Mutating a minibinder against an archaeal lipocalin-like protein

The target was an archaeal lipocalin/cytosolic fatty-acid binding domain-containing protein, possibly a single domain of it: MSEITEGTWFAYQLTASRGGRSHNEPSIEKYTVAKIDGDSVTVKLEVNAVPKGELHTTKDCGSYIFSLEGLEKKGAENIKTQFGHVYANIYEFNGGGRSERVFLGKDNVVFRDVRTVMQEDGSLYTENRELCWTSMKL

The starting design was a 93-residue minibinder: SIVDQKLEKIKNMVKNIDYNSTKQLSKLMAHISAVINQYDLTIPQLKYLIAIVKEFLKRLEAVKQTKAIKEIIEFAKNFIAYLEGELAEAEAQ

This is the structural model for those sequences.
Amino acid sequence: MSEITEGTWFAYQLTASRGGRSHNEPSIEKYTVAKIDGDSVTVKLEVNAVPKGELHTTKDCGSYIFSLEGLEKKGAENIKTQFGHVYANIYEFNGGGRSERVFLGKDNVVFRDVRTVMQEDGSLYTENRELCWTSMKL
Amino acid sequence: SIVDQKLEKIKNMVKNIDYNSTKQLSKLMAHISAVINQYDLTIPQLKYLIAIVKEFLKRLEAVKQTKAIKEIIEFAKNFIAYLEGELAEAEAQ
């Protein structure tokens, strides 16, 4: 059983699409748990190894690096990942032309995050984050 | 095909990037990960991608072994193992 502690990091491969077509260059987002102070969590974000600032989350969110606040558990499924098949709980928000779906595995690991924004022309802009690399033993 | 175009781009990046640039290495890793995550690759395409990532690994092993390079080597090795598993599954069909 693995535990998220200070220094734990997760790297997500980010792709974007618009209208079902690839959009923008892919990138790597690296989230590092920099500080845990009670229930408060400070997370450093790097994009392609370039620091982009800090996020402030809580342990109450269940993932430390991705807030599940405002998301509802909608089910669970096995998903195929580069770490094998993973049983993940699905948390979802949908409202105001925006959605987010988080795939939360055991030990508070987020394996996938899908965010969608409906554009004015009715097409969908989607950002898909797939866990590709982590300091945690999975 | 779009997949073949992306594979050729990745191959060219492996040849041409500055292996002293963590930013360029991270972008290359993103392209490698994206192609398998966004598309269903055929067996020839999987074999080609495996060969490309093995060449990436070889080039990584040939430069100064900083902490960053050692971590990227670990990524490449794990990714090759993942791709070889995908190829084995595809060939068993």
């Amino acid at each position: 059983m693995s535990e998220i502690t200070e220094g734990t990091w997760f790297a997500y491969q980010l792709t974007a699409s618009r209208g079902g077509r690839s959009h923008n260059e892919p990138s790597i987002e690296k989230y590092t748990v920099a500080k845990i102070d009670g229930d408060s969590v400070t997370v450093k974000l790097e994009v392609n190894a370039v620091p982009k600032g800090e996020l402030h989350t809580t342990k109450d969110c269940g993932s430390y690096i991705f807030s599940l606040e405002g998301l509802e558990k909608k089910g669970a499924e096995n998903i195929k990942t580069q770490f094998g098949h993973v049983y993940a709980n699905i948390y979802e928000f949908n409202g105001g032309g925006r959605s987010e779906r988080v795939f939360l595995g055991k030990d508070n690991v987020v394996f996938r995050d899908v965010r969608t924004v409906m554009q004015e022309d009715g097409s969908l802009y989607t950002e898909n984050r797939e866990l590709c690399w982590t300091s945690m033993k999975l | 095909s779009i997949v073949d175009q992306k594979l050729e781009k990745i191959k060219n990046m492996v040849k041409n990037i500055d292996y002293n640039s963590t930013k360029q290495l991270s972008k290359l890793m993103a392209h490698i990960s994206a192609v398998i995550n966004q598309y269903d690759l055929t067996i020839p395409q999987l074999k080609y991608l495996i060969a490309i990532v093995k060449e990436f690994l070889k080039r990584l092993e040939a430069v100064k072994q900083t902490k960053a390079i050692k971590e990227i080597i670990e990524f490449a090795k794990n990714f090759i193992a993942y791709l070889e598993g995908e190829l084995a599954e595809a060939e068993a069909q």

The site spanned several target strands and their neighboring loops. Binder helix 2 lay across the target's Q13, T15 and I28, reaching loop residues E25, P26, N48 and V50. Helix 4 ran past the target's W133 and the loop carrying K80 and Q82, while K9 on helix 1 formed a salt bridge with target E25. Nothing here was measured: all structures and outcomes were computed predictions.

Each design was built on the current lead, initially the starting sequence, and compared with it. The first combined M29F and E86L. On helix 2, M29 had rested against the target's W133, and on helix 4, E86 had formed a salt bridge with the target's K80. The predicted verdict on binding was strongly unfavorable. The binder could no longer be placed reliably, so there were no new contacts to interpret. A rigid ring might have crowded the tryptophan, or the charge pair might have been missed.

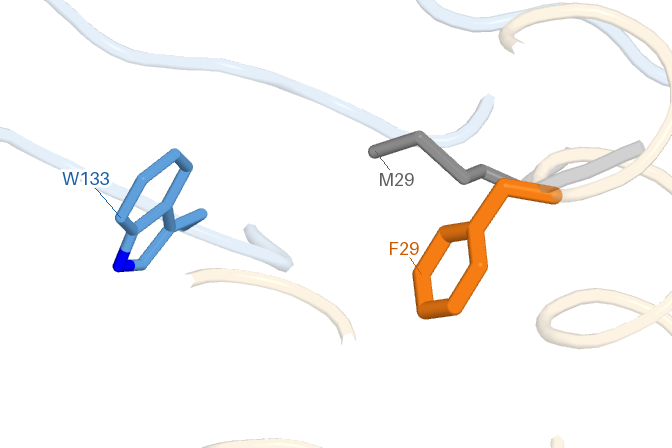
M29F beside target W133, with the old side chain in gray, the new one in orange and the target in blue. The close-ups each come from a single predicted structure, whose polar contacts are dashed; the discussion ignores those that don't recur across predictions.

The next design took E86L alone, removing the carboxylate that paired with target K80. Introducing it left predicted affinity about the same, and the lead was unchanged. The leucine only grazed K80, so that salt bridge seemed dispensable. This pointed to M29F, alone or in combination, as the likely cause of the earlier loss.

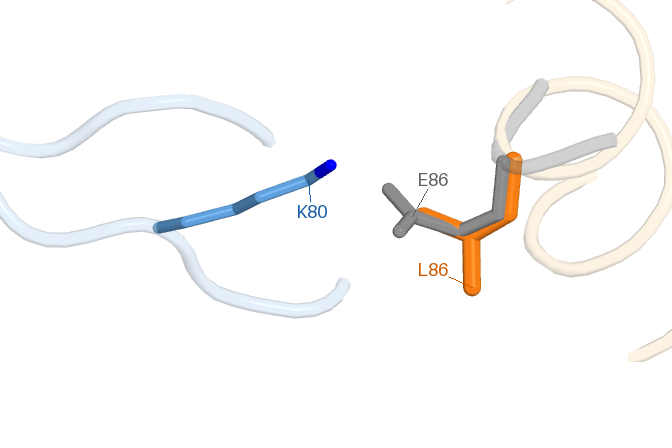
E86L beside target K80.

K23A shortened a helix 2 lysine that lay against the target's V50. Checked computationally, it looked like a wash and was not kept. The alanine made only faint contact with target N48 and A49, suggesting that the lysine had contributed little overall.

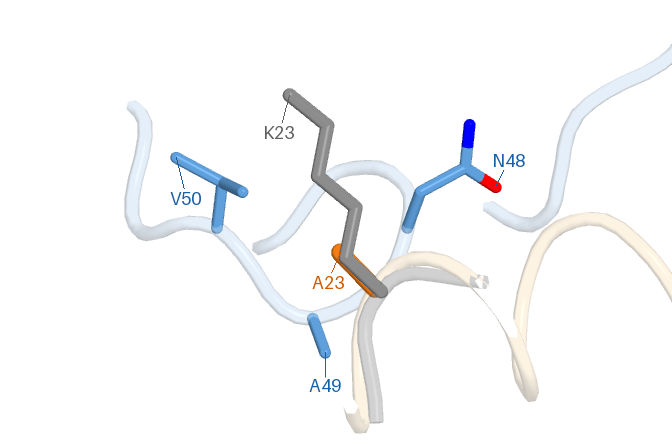
K23A with target N48, A49 and V50.

S33L put a larger, nonpolar side chain on helix 2, where serine had touched the target's Q13. Its predicted binding was probably indistinguishable from that of the current lead, which stayed. Leucine reached target Q13, I28 and C132, but binder N37 lost its hydrogen bond to Q13 and binder F79 lost contact with target Q82. The gains and losses may have canceled.

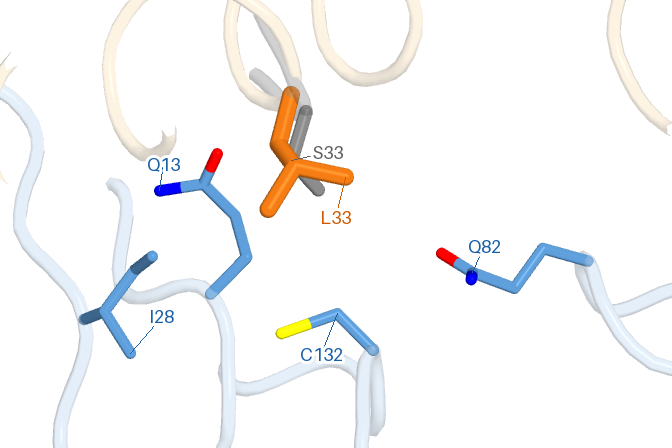
S33L with target Q13, I28, Q82 and C132.

H31I replaced a helix 2 histidine that hydrogen-bonded to the target's E25 and leaned on its P26. Predicted binding dropped sharply, and the mutation was discarded. No dependable arrangement of the complex emerged. Isoleucine's side chain cannot hydrogen-bond, and its branched shape was probably a poor substitute for a flat ring against proline.

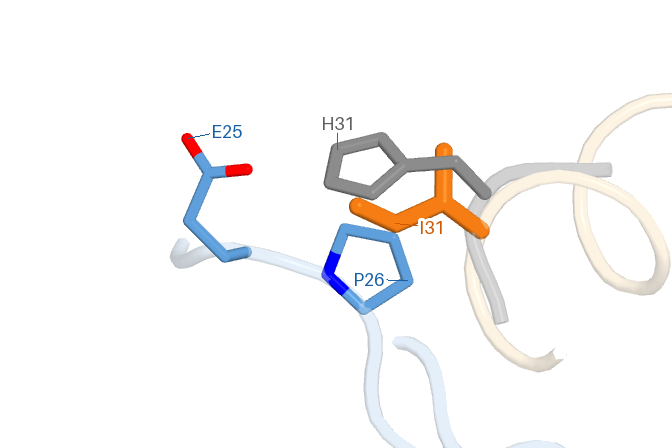
H31I laid onto the earlier design's pose, with target E25 and P26.

K23E reversed the charge of the helix 2 lysine beside target V50. Predicted affinity increased, and this design became the current lead. Glutamate still touched V50. Elsewhere, binder N37 gained a hydrogen bond to target Q82 and binder F75 met target I28 and C132, while the binder's M29, F79 and E89 lost their respective interactions with W133, Q82 and K80. Since alanine had made no difference, adding the acid probably mattered more than removing the lysine, though the local contacts did not show why.

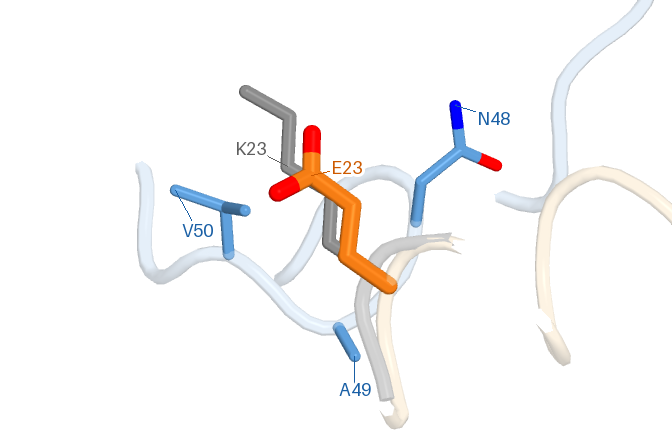
K23E with target N48, A49 and V50.

S26H and Y82F came together. On helix 2, S26 had touched the target's N48, and on helix 4, Y82 had lain against the target's Q82. The computed verdict on binding was favorable, and both joined K23E in the current lead. Histidine spanned target N48 and A49, and phenylalanine stayed against Q82. Binder M29 now met target I28 and W133 and binder F79 returned to Q82, while the contacts recently gained by N37 and F75 disappeared. Fuller coverage of the N48 loop may have helped, but this design could not separate the two mutations.

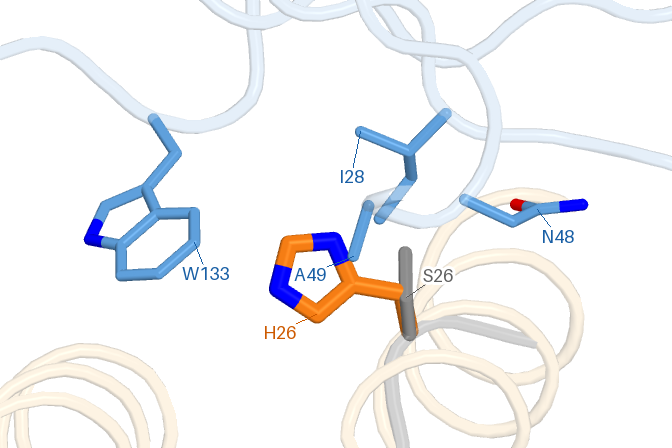
S26H with target I28, N48, A49 and W133.

H26L and A30T both altered helix 2. The histidine had covered target N48 and A49, and the alanine had nestled against target P26, S27 and I28. Introducing the pair greatly lowered predicted affinity, so neither was kept. The modelled placement was too uncertain to yield contacts. A branched threonine may not have fitted the alanine's space, or leucine may have suited the polar loop poorly.

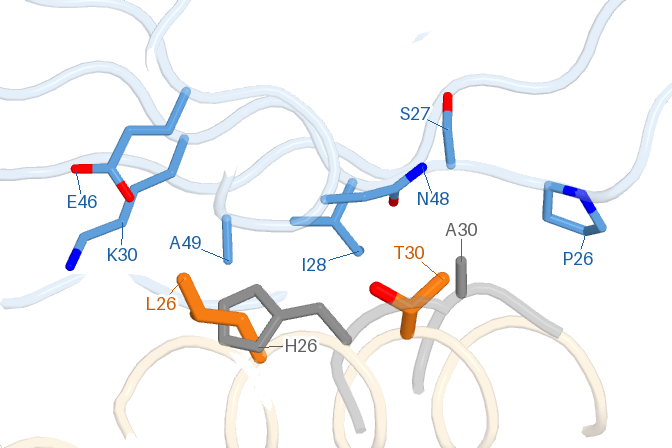
A30T and H26L with target P26, S27, I28, N48 and A49.

F82N exchanged the helix 4 ring lying against target Q82 for a small amide. In the prediction it came out about even, and the lead kept phenylalanine. Asparagine hydrogen-bonded to the backbone of Q82 and touched target F83 as well. Binder H26 reached target W133 and binder I36 reached Q82, but binder E89 lost its salt bridge to target K80. Polar contact could apparently stand in for the ring at this loop.

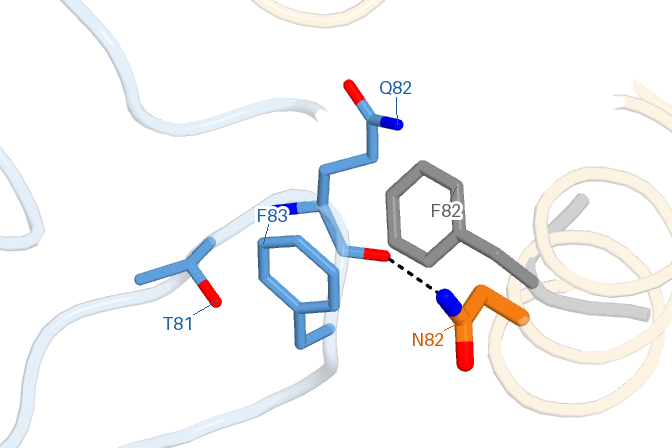
F82N with target T81, Q82 and F83.

I72V and F82L trimmed two helix 4 residues. I72 had just brushed the target's W133, and F82 had sat against its Q82. This design was flagged as probably looser in predicted binding than the current lead, and was set aside. Valine made no consistent target contact, while leucine still met Q82. Binder F75 gained target C132, but binder M29, F79 and E86 lost their packing with W133, Q82 and K80, respectively. Smaller side chains may have supported the interface less well, though neither could be blamed individually.

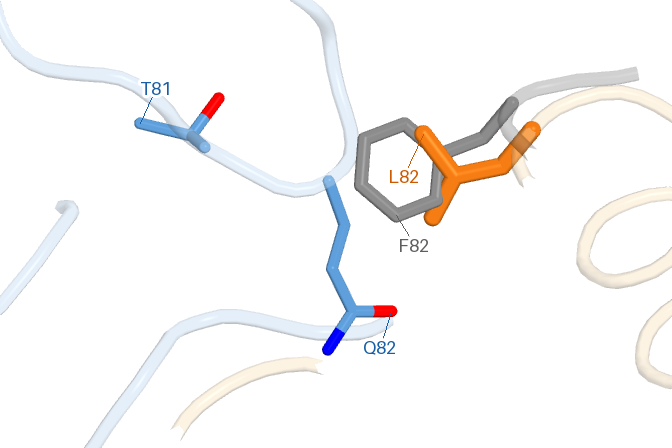
F82L with target T81 and Q82.

T22M lengthened a helix 2 residue that rested on the target's A49. Modelled binding rose, and the mutation was carried into the current lead. Methionine itself only skimmed target N48 and A49. However, binder H26 gained a hydrogen bond to the A49 backbone and contact with target W133, and binder E71 traded its packing against W133 for a hydrogen bond through its own backbone. The benefit was probably indirect, arising from how the neighboring residues settled.

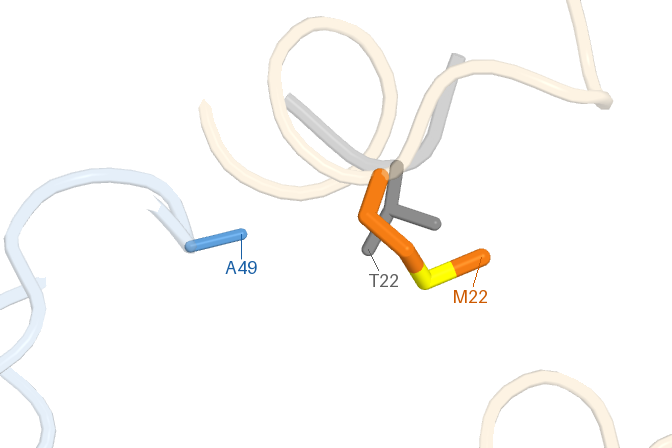
T22M beside target A49.

N37A and F79I changed one residue on each of the main contact helices. On helix 2, N37 had hydrogen-bonded to target Q13 and touched E130, and on helix 4, F79 had met target Q82. Predicted affinity was maintained, and the lead stood. Both replacements were left at the edge of contact with those partners, while binder Q38 gained a hydrogen bond to target T15. Either the old contacts were worth little or the new bond compensated.

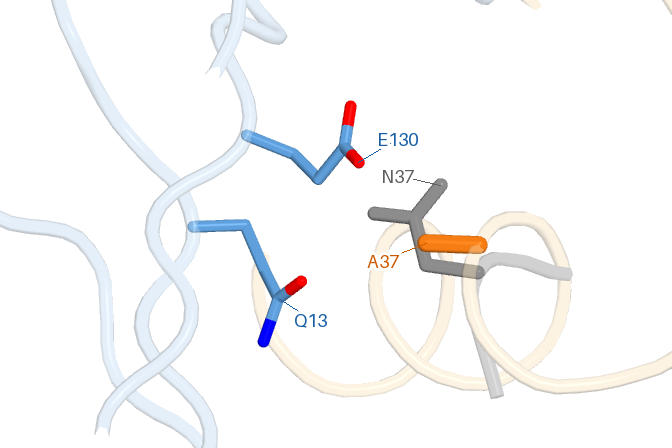
N37A with target Q13 and E130.

F82Y restored the hydroxyl to the helix 4 ring beside target Q82. The predicted verdict on binding was neutral, so phenylalanine remained. Tyrosine made the same contact, although binder E89 lost its salt bridge to target K80. This suggested that S26H had supplied the gain in the earlier pair, with the caveat that the binder now also carried T22M.

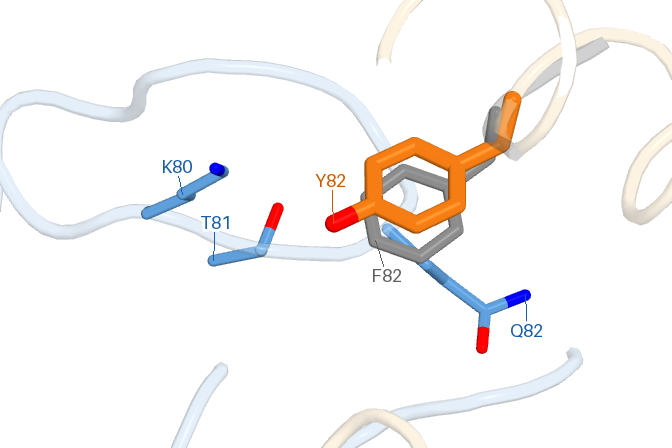
F82Y with target K80, T81 and Q82.

K27W placed a bulky ring on helix 2, where lysine had lain along the target's N48. Introducing it lowered predicted affinity, and it was not kept. Tryptophan made only glancing contact with target E25 and N48. A flexible, positively charged side chain probably suited this polar, partly acidic patch better.

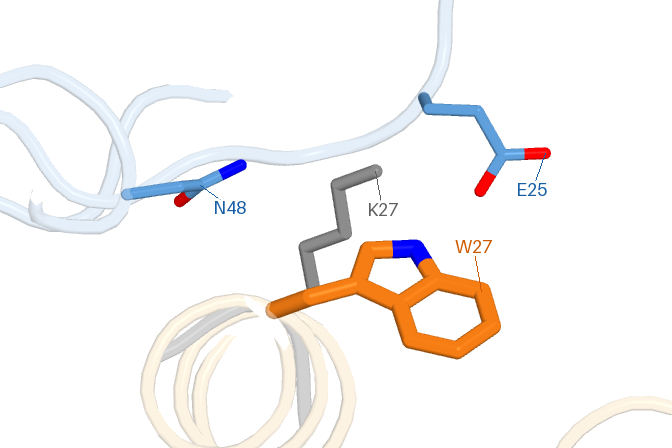
K27W with target E25 and N48.

I72R put a charge on helix 4, where isoleucine by now sat against the target's W133. Checked computationally, it looked like a downgrade, and the lead held. Arginine still touched W133 but brought its positive charge close to the target's K30. Binder H26 lost its hydrogen bond to target A49 and its contact with W133, and binder E71 went back from hydrogen bonding to simple packing. Repulsion may have undone the arrangement that had appeared with T22M.

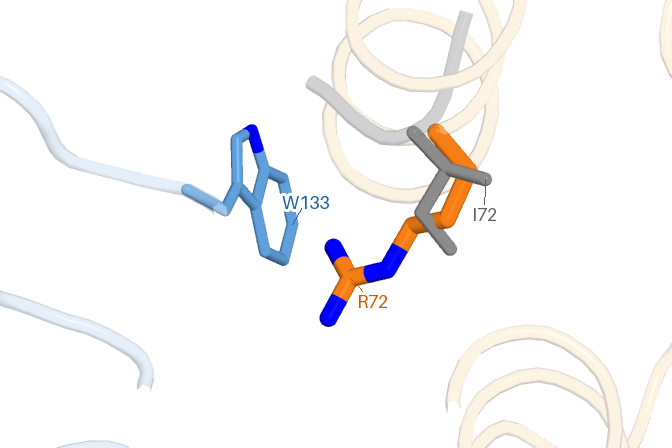
I72R beside target W133.

A34Y enlarged a helix 2 alanine that touched the target's Q13 and P26. Its predicted binding was probably no different from the current lead's, and it was not adopted. Tyrosine kept those contacts and reached target T15, which binder Q38 lost. There seemed to be room for the ring, but it may simply have taken over a neighbor's role.

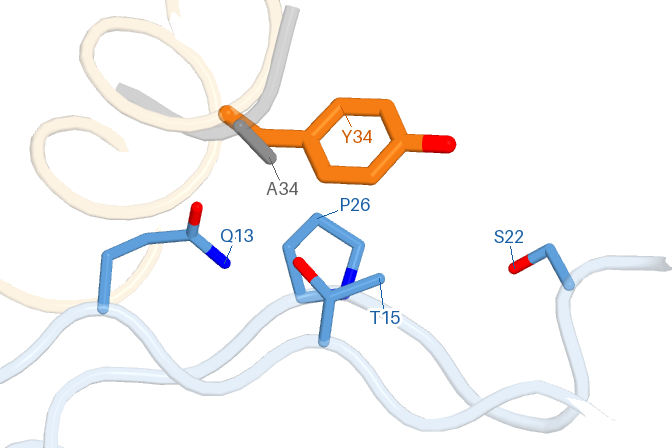
A34Y with target Q13, T15, S22 and P26.

F75W widened a helix 4 ring that lay against target W133. Computed binding stayed level, leaving the lead in place. The new tryptophan held that contact and hydrogen-bonded to the backbone of target C132. Meanwhile, binder H26 lost its hydrogen bond to target A49 and its contact with W133, and binder A34 parted from target Q13. The gain on one helix was plausibly offset on the other.

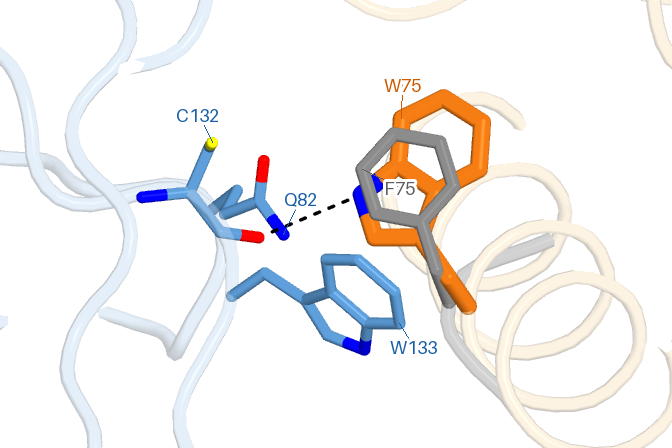
F75W with target Q82, C132 and W133.

The best design overall carried T22M, K23E, S26H and Y82F. It ranked far above the start in predicted binding, with a confidently modelled interface. Its sequence was: SIVDQKLEKIKNMVKNIDYNSMEQLHKLMAHISAVINQYDLTIPQLKYLIAIVKEFLKRLEAVKQTKAIKEIIEFAKNFIAFLEGELAEAEAQ

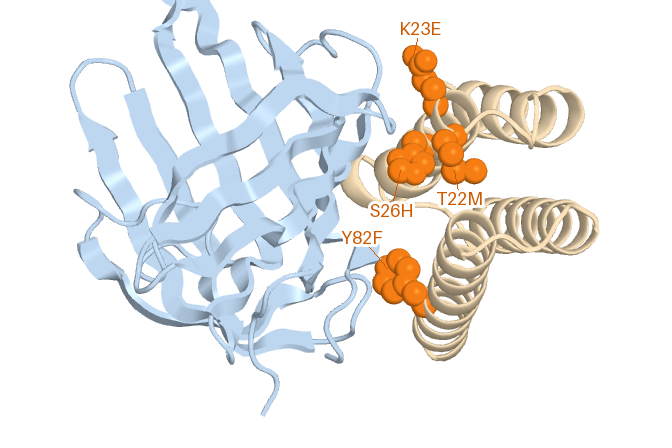
The final complex, with the target in pale blue, the binder in pale orange and the side chains that differ from the start as orange spheres.

Taken together, the predictions favored a binder that fitted helix 2 closely to the target's loops. That meant histidine at binder position 31 to meet target E25 and P26, probably histidine at 26 for the target's A49 backbone and W133, and methionine at 22, glutamate at 23 and lysine at 27. Around W133, they favored the binder's nonpolar M29 and I72, with an aromatic ring at 75. A small residue at binder position 30 looked prudent, though the evidence at 26, 29 and 30 came from paired mutations.

Binder positions 33, 34, 37, 79, 82 and 86 each tolerated some change, and extra contacts there did not by themselves improve predicted binding. The predictions argued against isoleucine at 31, tryptophan at 27, a positive charge at 72 near the target's K30, and probably a rigid ring at 29. They also disfavored combining H26L with A30T, or I72V with F82L.